# Interface changes in a minibinder directed at a bacterial GNAT acetyltransferase

The surface covered by the binder was a mostly helical patch in the N-terminal part of a bacterial acetyltransferase of the GNAT family, where hydrophobic side chains lay among polar and charged ones. The binder was a helical miniprotein of 93 residues. All structures and binding outcomes here were computed predictions, with no experimental measurements behind them.

Target sequence, possibly a single domain of the protein: MELRKANIADTQRLVALRKQQLLDEGITPVHNIDLELKNYFLTNLSNNTFISWVAIENNNIIATSGICFYQLPPSYTNPSGRIAYVTNMFTVKNYRRQGIASQLLKKVIEEAKNLNYNSVRLHASSDGKNLYTKIGFVDLYGYMTLKL

Starting binder sequence: DVYNQPGFSEEQKKEYEEIRPELEKYAKIFAKANGNFNGEEEKFKSKLLEKLIKERPRKFIYLLHYFFDNYPDKKIEKFFKFADKVIEKVRAQ

Folding the sequences together gives this model.
């Protein structure tokens, strides 16, 4: 098993795995989002605003991680306002519970450290919560959403 | 057809269409097999793409889309692997 950074040549496989992740999370595919995903990966992998680490088995990506970046107004606890956000954490079913997601998560956290981010955020699924807690994530209560 | 793709703004669609003939010219250069000139053609392609990435990054992204939508998978894979090497070279500078 090999771990490496994804690149634009991985775009088609990353699209497939993201769609599989969304289906596994119970999200009904009411739209075809293939083109939006293609545009996202081609653009953001090429300009380093999305970084992905992947696990390879038998010449095939079987697990992904991702990290992207945005900015909020500066605050006393985050003077730059810069936020790193973990996304696209997914492992193909037969490879789960083998420590692969933990290894990939550490890789994208290292990317954030190397880019001088001082904190990393994510939205934890129920299945991922134990992993993130073991790495050192803490639950940040107060996150709210409004459907418009 | 990239110019009708979801995920582009209307302004991006207009920009893409305006430069589409130039994108085709670039794509033909990169899709062509290298000549046997002591690696000079590969060096030319690398420098051309490096300049595009550095000076015209939005045009570079449009070129990736043009290639993805207009070439067979084998040529897309070959070009994207080459482009990734150049992207990494630019990042290392």
């Amino acid at each position: 098993m090999e771990l490496r950074k994804a690149n634009i040549a991985d775009t088609q496989r990353l699209v497939a795995l993201r769609k599989q992740q969304l289906l596994d999370e119970g999200i009904t595919p009411v739209h075809n989002i293939d083109l939006e995903l293609k545009n996202y990966f081609l653009t953001n992998l090429s300009n380093n605003t999305f970084i992905s680490w992947v696990a390879i088995e038998n010449n095939n990506i079987i697990a992904t991680s991702g990290i992207c970046f945005y900015q909020l107004p500066p605050s006393y606890t985050n003077p730059s306002g810069r936020i790193a956000y973990v996304t696209n954490m997914f492992t193909v079913k037969n490879y789960r519970r083998q420590g692969i997601a933990s290894q990939l998560l550490k890789k994208v956290i290292e990317e954030a450290k190397n880019l001088n981010y001082n904190s990393v955020r994510l939205h934890a699924s129920s299945d991922g919560k134990n992993l993130y807690t073991k790495i050192g994530f803490v639950d940040l209560y107060g996150y709210m959403t409004l459907k418009l | 057809d990239v110019y009708n793709q979801p995920g582009f703004s209307e302004e991006q669609k207009k920009e893409y269409e305006e430069i589409r003939p130039e994108l085709e010219k670039y794509a033909k250069i990169f899709a062509k097999a290298n000549g046997n000139f002591n690696g000079e053609e590969e060096k030319f392609k690398s420098k051309l793409l490096e300049k595009l990435i550095k000076e015209r990054p939005r045009k570079f992204i449009y070129l990736l889309h043009y290639f993805f939508d207009n070439y067979p998978d084998k040529k897309i894979e070959k070009f994207f692997k080459f482009a990734d090497k150049v992207i990494e070279k630019v990042r290392a500078q």

In the starting model, binder loop residues Gln5, Pro6 and Phe8 lay along target Leu35, Glu36 and Asn39. Binder helix 3 brought Leu64, His65, Phe68 and Asp69 against target Ile8, Thr11, Lys38, Asn39 and Leu42. Helix 4 added Phe80, Asp84, Ile87 and Arg91, extending from target Asn7 and Ala9 to Ser46 and Asn48. This design was the first lead, and each trial was built on, and compared with, the current lead.

## Trial 1: p.Ala83Val and p.Arg91Phe

The model suggested that p.Ala83Val with p.Arg91Phe greatly hindered recognition of the target. Binder Arg91, in helix 4, had hydrogen-bonded to the backbone of target Leu45 and Ser46 and rested against Asn48, while binder Ala83 only grazed target Ile8. The variant could not be placed reliably. A phenyl ring cannot donate those hydrogen bonds, which offered a plausible explanation, although the bulkier valine may have contributed. Neither change was kept.

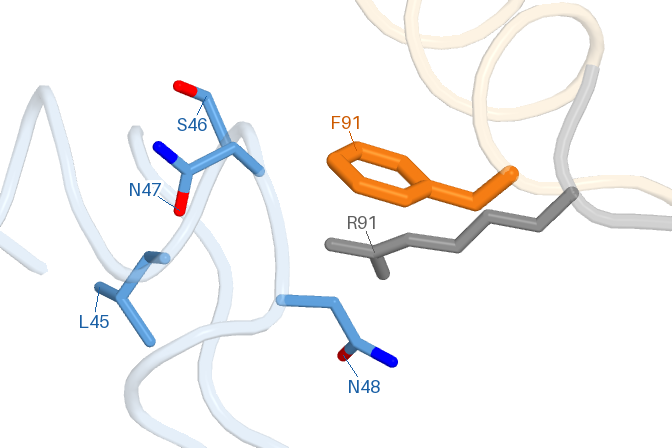
Binder p.Arg91Phe near target Leu45, Ser46 and Asn48, overlaid on the earlier pose, with the old side chain in gray, the new one in orange and target residues in blue. Throughout, dashed lines are the polar contacts of just the one model drawn; a bond that most other predictions lack is treated as absent in the text.

## Trial 2: p.Pro6Lys, p.Leu64Ala and p.Arg91Glu

The variant with p.Pro6Lys, p.Leu64Ala and p.Arg91Glu was predicted to lose affinity. Binder Pro6 had lain against target Leu35 and Glu36, and binder Leu64 against target Ile8. No dependable binding mode emerged. Alanine probably left Ile8 less well covered, and a negatively charged glutamate could not replace arginine as a donor to the target backbone. The current lead was retained.

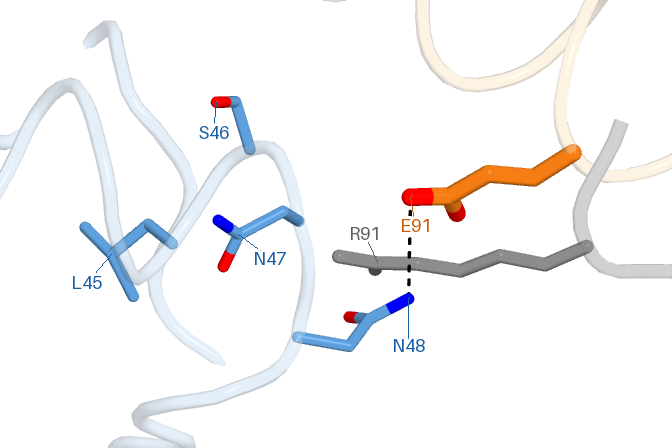
Binder p.Arg91Glu beside target Leu45, Ser46, Asn47 and Asn48.

## Trial 3: p.Pro6Met and p.Arg91Thr

Together, p.Pro6Met and p.Arg91Thr impaired predicted binding, and both were dropped. The new contacts remained uncertain. Threonine can form hydrogen bonds, but it was probably too short to reach target Leu45 and Ser46 as arginine had. Removing the proline ring may also have loosened the binder loop beside target Leu35.

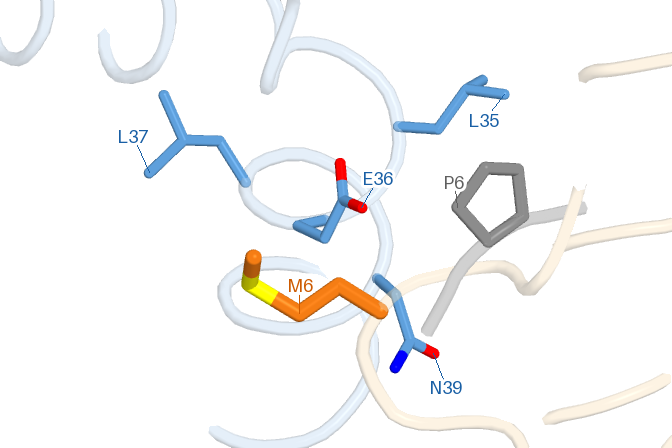
Binder p.Pro6Met, overlaid on the earlier pose, near target Leu35, Glu36 and Asn39.

## Trial 4: p.Gln5Glu, p.Pro6Val and p.Phe8Arg

When p.Gln5Glu, p.Pro6Val and p.Phe8Arg were introduced, computed binding went down. In the binder loop, Gln5 and Pro6 had covered target Leu35, and Phe8 had leaned on target Asn39. The variant had no well-defined position on the target. Charged groups are costly to bury, so the new glutamate and arginine may have been poorly suited to these packing roles. The original loop stayed.

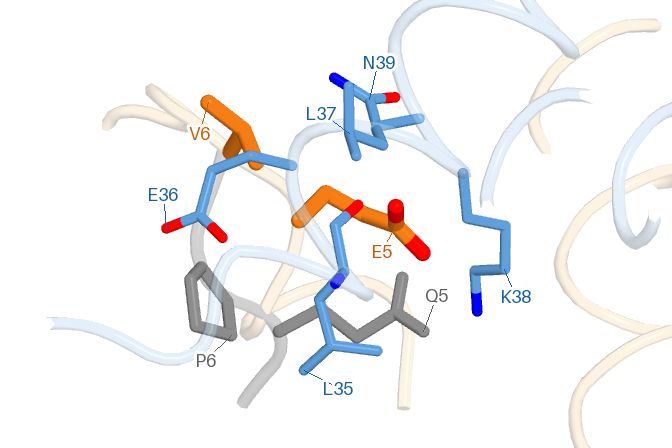
Binder p.Pro6Val and p.Gln5Glu, overlaid on the earlier pose, along target Leu35 to Asn39.

## Trial 5: p.Gly7Tyr, p.Phe68Ala and p.Lys81Glu

For p.Gly7Tyr, p.Phe68Ala and p.Lys81Glu, the computed verdict was an impaired binder. Binder Phe68, in helix 3, had spanned target Thr11, Lys38 and Leu42, whereas binder Gly7 and Lys81 only brushed target Asn39 and Ala9, respectively. Loss of the large nonpolar ring seemed the likeliest cause, but that change was not tested alone and the modelled complex was unreliable. The changes were discarded.

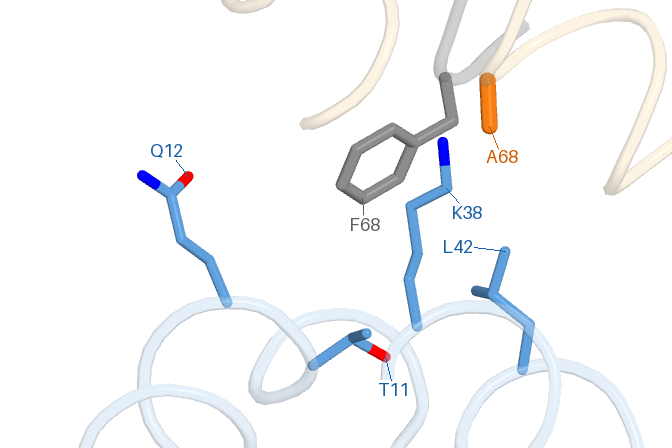
Binder p.Phe68Ala with target Thr11, Gln12, Lys38 and Leu42.

## Trial 6: p.Leu64Met and p.Arg91Phe

Modelling indicated that p.Leu64Met with p.Arg91Phe severely hindered recognition, and the current lead stood. No trustworthy complex was obtained. Methionine put a more flexible chain where leucine had met target Ile8, and phenylalanine again removed the donors to the target backbone. Both variants containing Phe91 fared very poorly despite different accompanying changes, which cast suspicion on the change they shared.

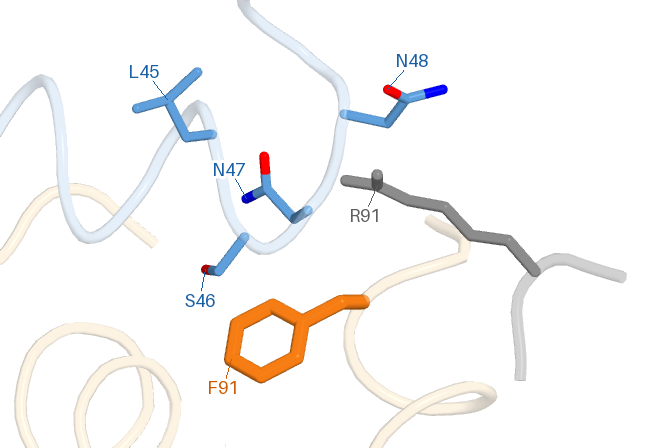
Binder p.Arg91Phe, overlaid on the earlier pose, beside target Leu45 to Asn48.

## Trial 7: p.His65Leu and p.Ile76Thr

The variant with p.His65Leu and p.Ile76Thr was predicted to gain a great deal of affinity. Binder His65, in helix 3, had hydrogen-bonded to target Asn39 and touched both Asn39 and Leu42. Leu65 gave up that bond and settled against target Lys38 and Leu42. In the binder loop, Gln5 gained contact with target Tyr40, and Phe8 with target Leu35.

Leucine plausibly matched the nonpolar surface formed by target Leu42 and the hydrocarbon stem of Lys38 better than histidine had. Binder position 76, in helix 4, made no persistent target contact before or after, though an indirect contribution could not be excluded. The variant became the current lead, carrying both changes forward.

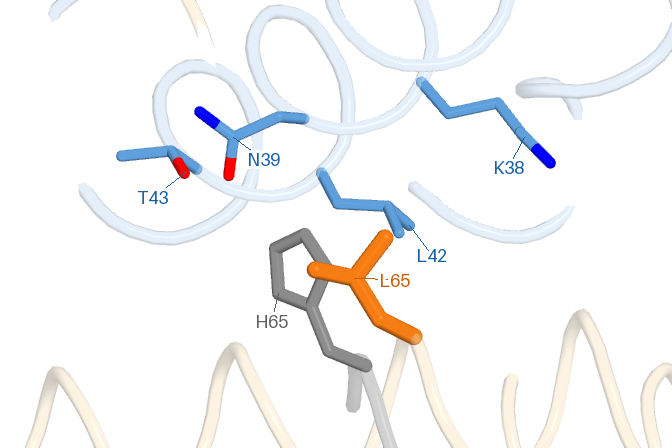
Binder p.His65Leu with target Lys38, Asn39, Leu42 and Thr43.

## Trial 8: p.Gly7Ser, p.Ile61Gly and p.Leu65Lys

In combination, p.Gly7Ser, p.Ile61Gly and p.Leu65Lys sharply impaired predicted binding and were rejected. Binder Ile61 had rested on target Thr43, and binder Gly7 had skimmed target Glu36 and Asn39. The variant's placement was unresolved. Glycine at 61 removed a packing side chain and may have destabilized helix 3, while lysine at 65 would have brought a positive charge close to target Lys38.

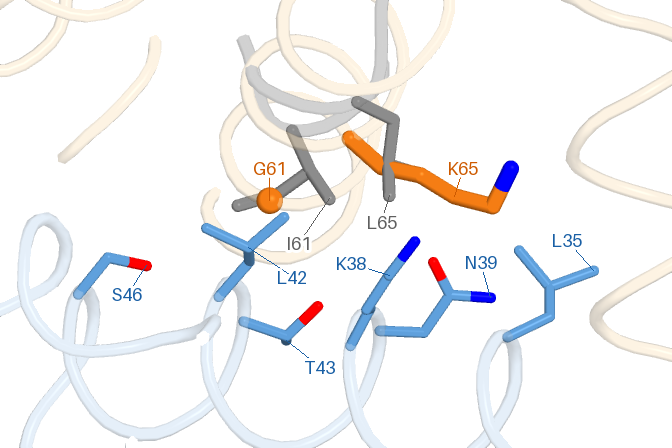
Binder p.Leu65Lys and p.Ile61Gly near target Lys38, Asn39, Leu42 and Thr43.

## Trial 9: p.Tyr3Arg, p.Phe60Tyr and p.Phe68Leu

With p.Tyr3Arg, p.Phe60Tyr and p.Phe68Leu in place, computed binding fell steeply. In the current lead, binder Tyr3 lay against target Tyr70 and Tyr85, binder Phe68 met target Thr11, Gln12 and Lys38, and binder Phe60 scarcely reached target Ser46. New contacts could not be assigned. Losing the aromatic ring at position 3 or 68 may have reduced the packing surface. None of the changes was kept.

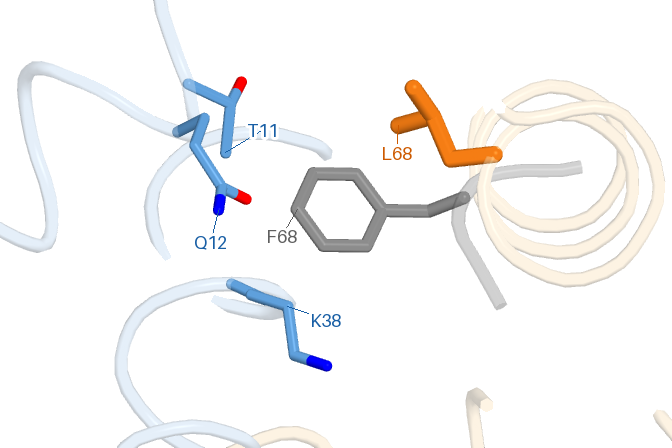
Binder p.Phe68Leu, overlaid on the earlier pose, with target Thr11, Gln12 and Lys38.

## Trial 10: p.Asp1Gly, p.Phe60Ile and p.Ile87Leu

The prediction for p.Asp1Gly, p.Phe60Ile and p.Ile87Leu was a much weaker binder, which was set aside. Binder Asp1 had formed a salt bridge with target Arg18, an interaction unavailable to glycine. Binder Ile87 had sat against target Ser46, with binder Phe60 at the margin. Their replacements stayed hydrophobic but differed in shape and may have disturbed local packing, although no credible complex was available to show this.

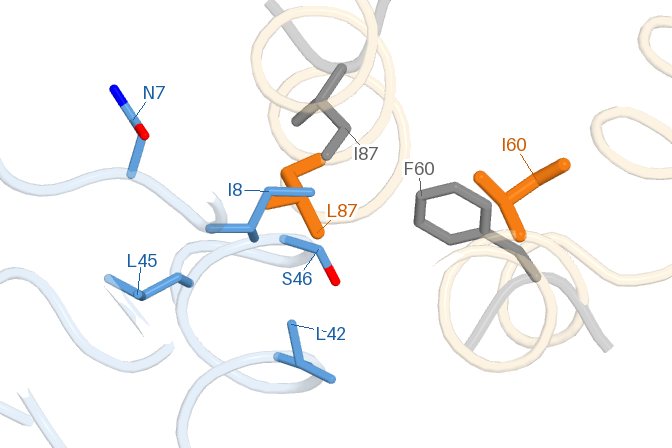
Binder p.Ile87Leu and p.Phe60Ile, overlaid on the earlier pose, near target Ile8, Leu42, Leu45 and Ser46.

## Trial 11: p.Tyr3Leu, p.Lys13Asn and p.Phe60Trp

The model suggested that p.Tyr3Leu, p.Lys13Asn and p.Phe60Trp strongly hindered recognition. Binder Tyr3 had engaged target Tyr70 and Tyr85, and binder Lys13, in helix 1, had lain against target Leu35. The variant's orientation was uncertain. The shorter side chains may have missed those partners, or tryptophan may have crowded its surroundings in helix 3. The current lead was unchanged.

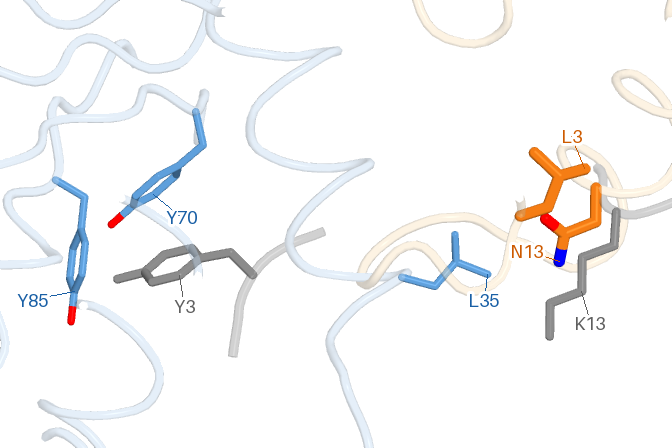
Binder p.Tyr3Leu and p.Lys13Asn, overlaid on the earlier pose, with target Leu35, Tyr70 and Tyr85.

## Trial 12: p.Gly7Asp, p.Lys13Arg and p.Asp84Lys

The variant with p.Gly7Asp, p.Lys13Arg and p.Asp84Lys was expected to lose much of its affinity and was not retained. It yielded no reliable interface. Aspartate at binder position 7 might have been repelled by nearby target Glu36. The other changes enlarged the side chain that had met target Leu35 and reversed the charge beside target Asn7, so the cause remained open.

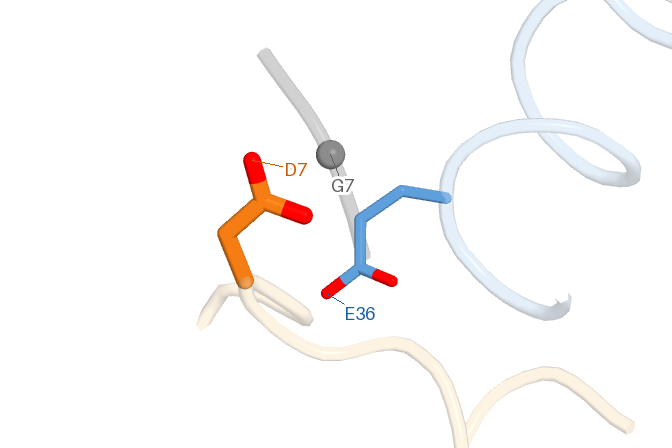
Binder p.Gly7Asp, overlaid on the earlier pose, beside target Glu36.

## Trial 13: p.Asp1Gln, p.Leu64Met and p.Leu65Val

Jointly, p.Asp1Gln, p.Leu64Met and p.Leu65Val greatly impaired modelled binding. Binder Leu64 had covered target Ile8 and Leu42, and binder Leu65 had covered target Lys38 and Leu42. The variant could not be positioned with confidence. Valine, shorter than leucine and less favorable in a helix, may have filled its site poorly. The reshaped side chain at 64 and the loss of the charge paired with target Arg18 were other possible causes. All were dropped.

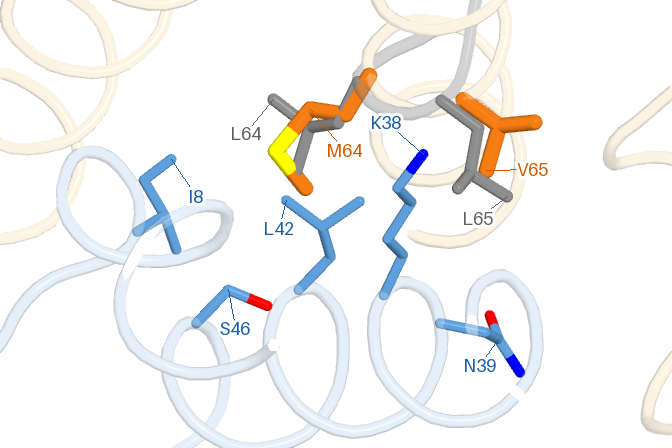
Binder p.Leu64Met and p.Leu65Val near target Ile8, Lys38 and Leu42.

## Trial 14: p.Ala31Leu, p.Leu65Tyr and p.Phe68Tyr

When p.Ala31Leu, p.Leu65Tyr and p.Phe68Tyr were made, predicted binding dropped sharply. Binder Tyr65 kept contact with target Leu42 but left Lys38 and hydrogen-bonded to Asn39, much as histidine had. Binder Tyr68 touched target Thr11, Lys38 and Leu42 but no longer Gln12, and position 31 in helix 1 still had no stable target partner.

Binder Asp84 gained hydrogen bonds to the backbone of target Ile8 and Ala9, while binder Gln5 and Phe8 lost target Tyr40 and Leu35, respectively. The added polar interactions apparently failed to make up for the altered packing, and the current lead remained.

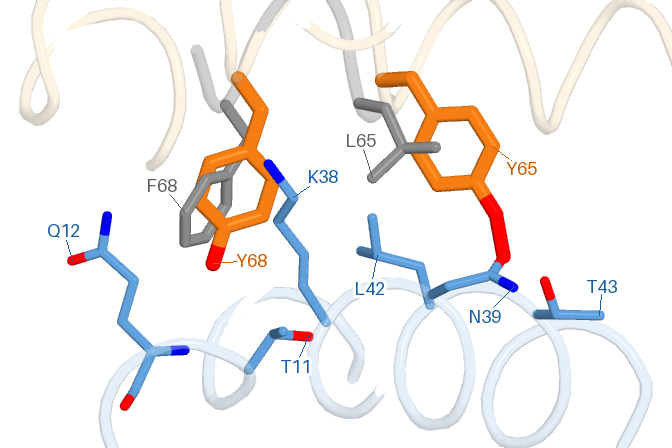
Binder p.Phe68Tyr and p.Leu65Tyr with target Thr11, Lys38, Asn39 and Leu42.

## Trial 15: p.Glu41Val, p.Ile61Val and p.Asp84Asn

For p.Glu41Val, p.Ile61Val and p.Asp84Asn, the computed verdict was an improved binder. Binder Val61 still met target Thr43, binder Asn84 still met target Asn7, and position 41 in helix 2 had no lasting target contact in either form. Elsewhere, binder Phe68 gained target Leu42 and binder Ile87 gained target Ile8, while the salt bridge from binder Asp69 to target Lys38 disappeared.

A small shift toward closer hydrophobic packing was possible, but the contacts of the changed residues did not themselves explain the gain. This variant, with all three changes, became the current lead.

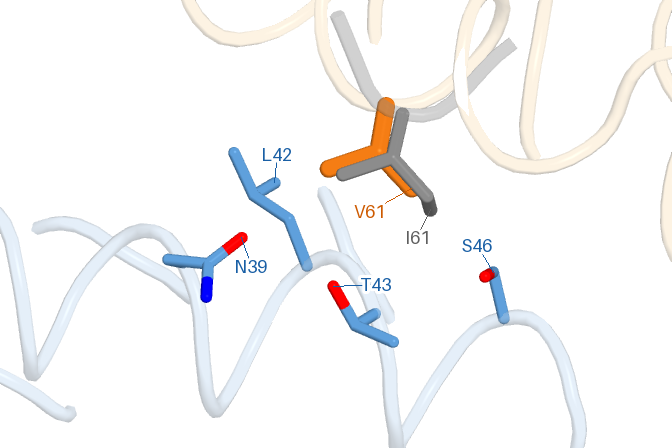
Binder p.Ile61Val with target Asn39, Leu42, Thr43 and Ser46.

## Trial 16: p.Tyr3Glu, p.Lys45Leu and p.Phe68Met

Modelling indicated that p.Tyr3Glu, p.Lys45Leu and p.Phe68Met had little effect on recognition. Binder Met68 preserved phenylalanine's contacts with target Thr11, Lys38 and Leu42 and added Gln12. Binder Tyr3 no longer had a consistent partner in the current lead, whereas Glu3 formed a salt bridge with target Arg18. Binder position 45, in helix 2, made no sustained target contact before or after. The extra interactions brought no evident net benefit, and the changes were not adopted.

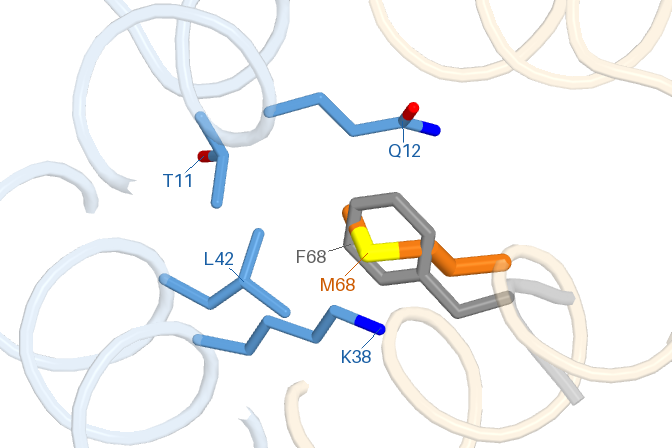
Binder p.Phe68Met with target Thr11, Gln12, Lys38 and Leu42.

## Trial 17: p.Leu48Ile and p.Phe68Met

The variant with p.Leu48Ile and p.Phe68Met was predicted to keep roughly the affinity of the current lead, and did not replace it. Neither side chain at binder position 48, in helix 2, engaged the target consistently. Binder Met68 again added target Gln12 to the former contacts, and binder Tyr3 gained target Tyr85. Methionine's long nonpolar chain thus appeared able to stand in for the ring.

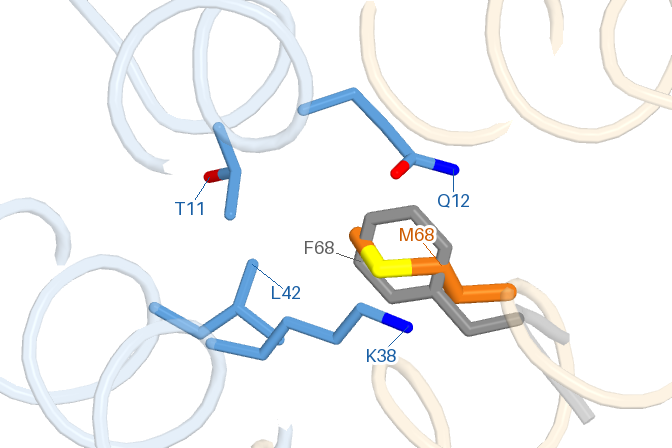
Binder p.Phe68Met beside target Thr11, Gln12, Lys38 and Leu42.

## The final design

The best design came from trial 15 and carried p.Glu41Val, p.Ile61Val, p.His65Leu, p.Ile76Thr and p.Asp84Asn. It was predicted to bind far better than the starting design, and its interface was modelled with confidence.

Final binder sequence: DVYNQPGFSEEQKKEYEEIRPELEKYAKIFAKANGNFNGEVEKFKSKLLEKLIKERPRKFVYLLLYFFDNYPDKKTEKFFKFANKVIEKVRAQ

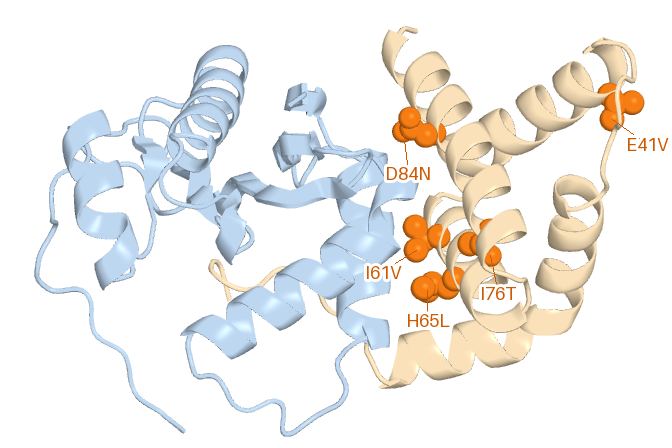
The whole final complex, with the target in pale blue, the binder in pale orange and side chains that differ from the start as orange spheres.

## What the predictions favored

The predictions favored hydrophobic coverage of target Leu42 and Ile8. Binder Leu64, Leu65, Phe68 and Phe80 converged on the former, and Leu64, Phe80 and Ile87 covered the latter. Around this core, binder Phe8 met target Leu35 and Asn39, the compact Val61 met target Thr43, and the neutral, polar Asn84 met target Asn7. Binder Arg91 supplied a long hydrogen-bond donor to the backbone of target Leu45 and Ser46.

Because changes always came in combination, preferences at single binder positions were inferences. They pointed to leucine at 64 and 65, phenylalanine or methionine at 68, and arginine at 91. They argued against polar, charged or shorter side chains at 65, against alanine, leucine or tyrosine at 68, and against glycine at 61 or replacing Pro6. Above all, they favored preserving nonpolar packing at the center of the site over trading it for additional hydrogen bonds.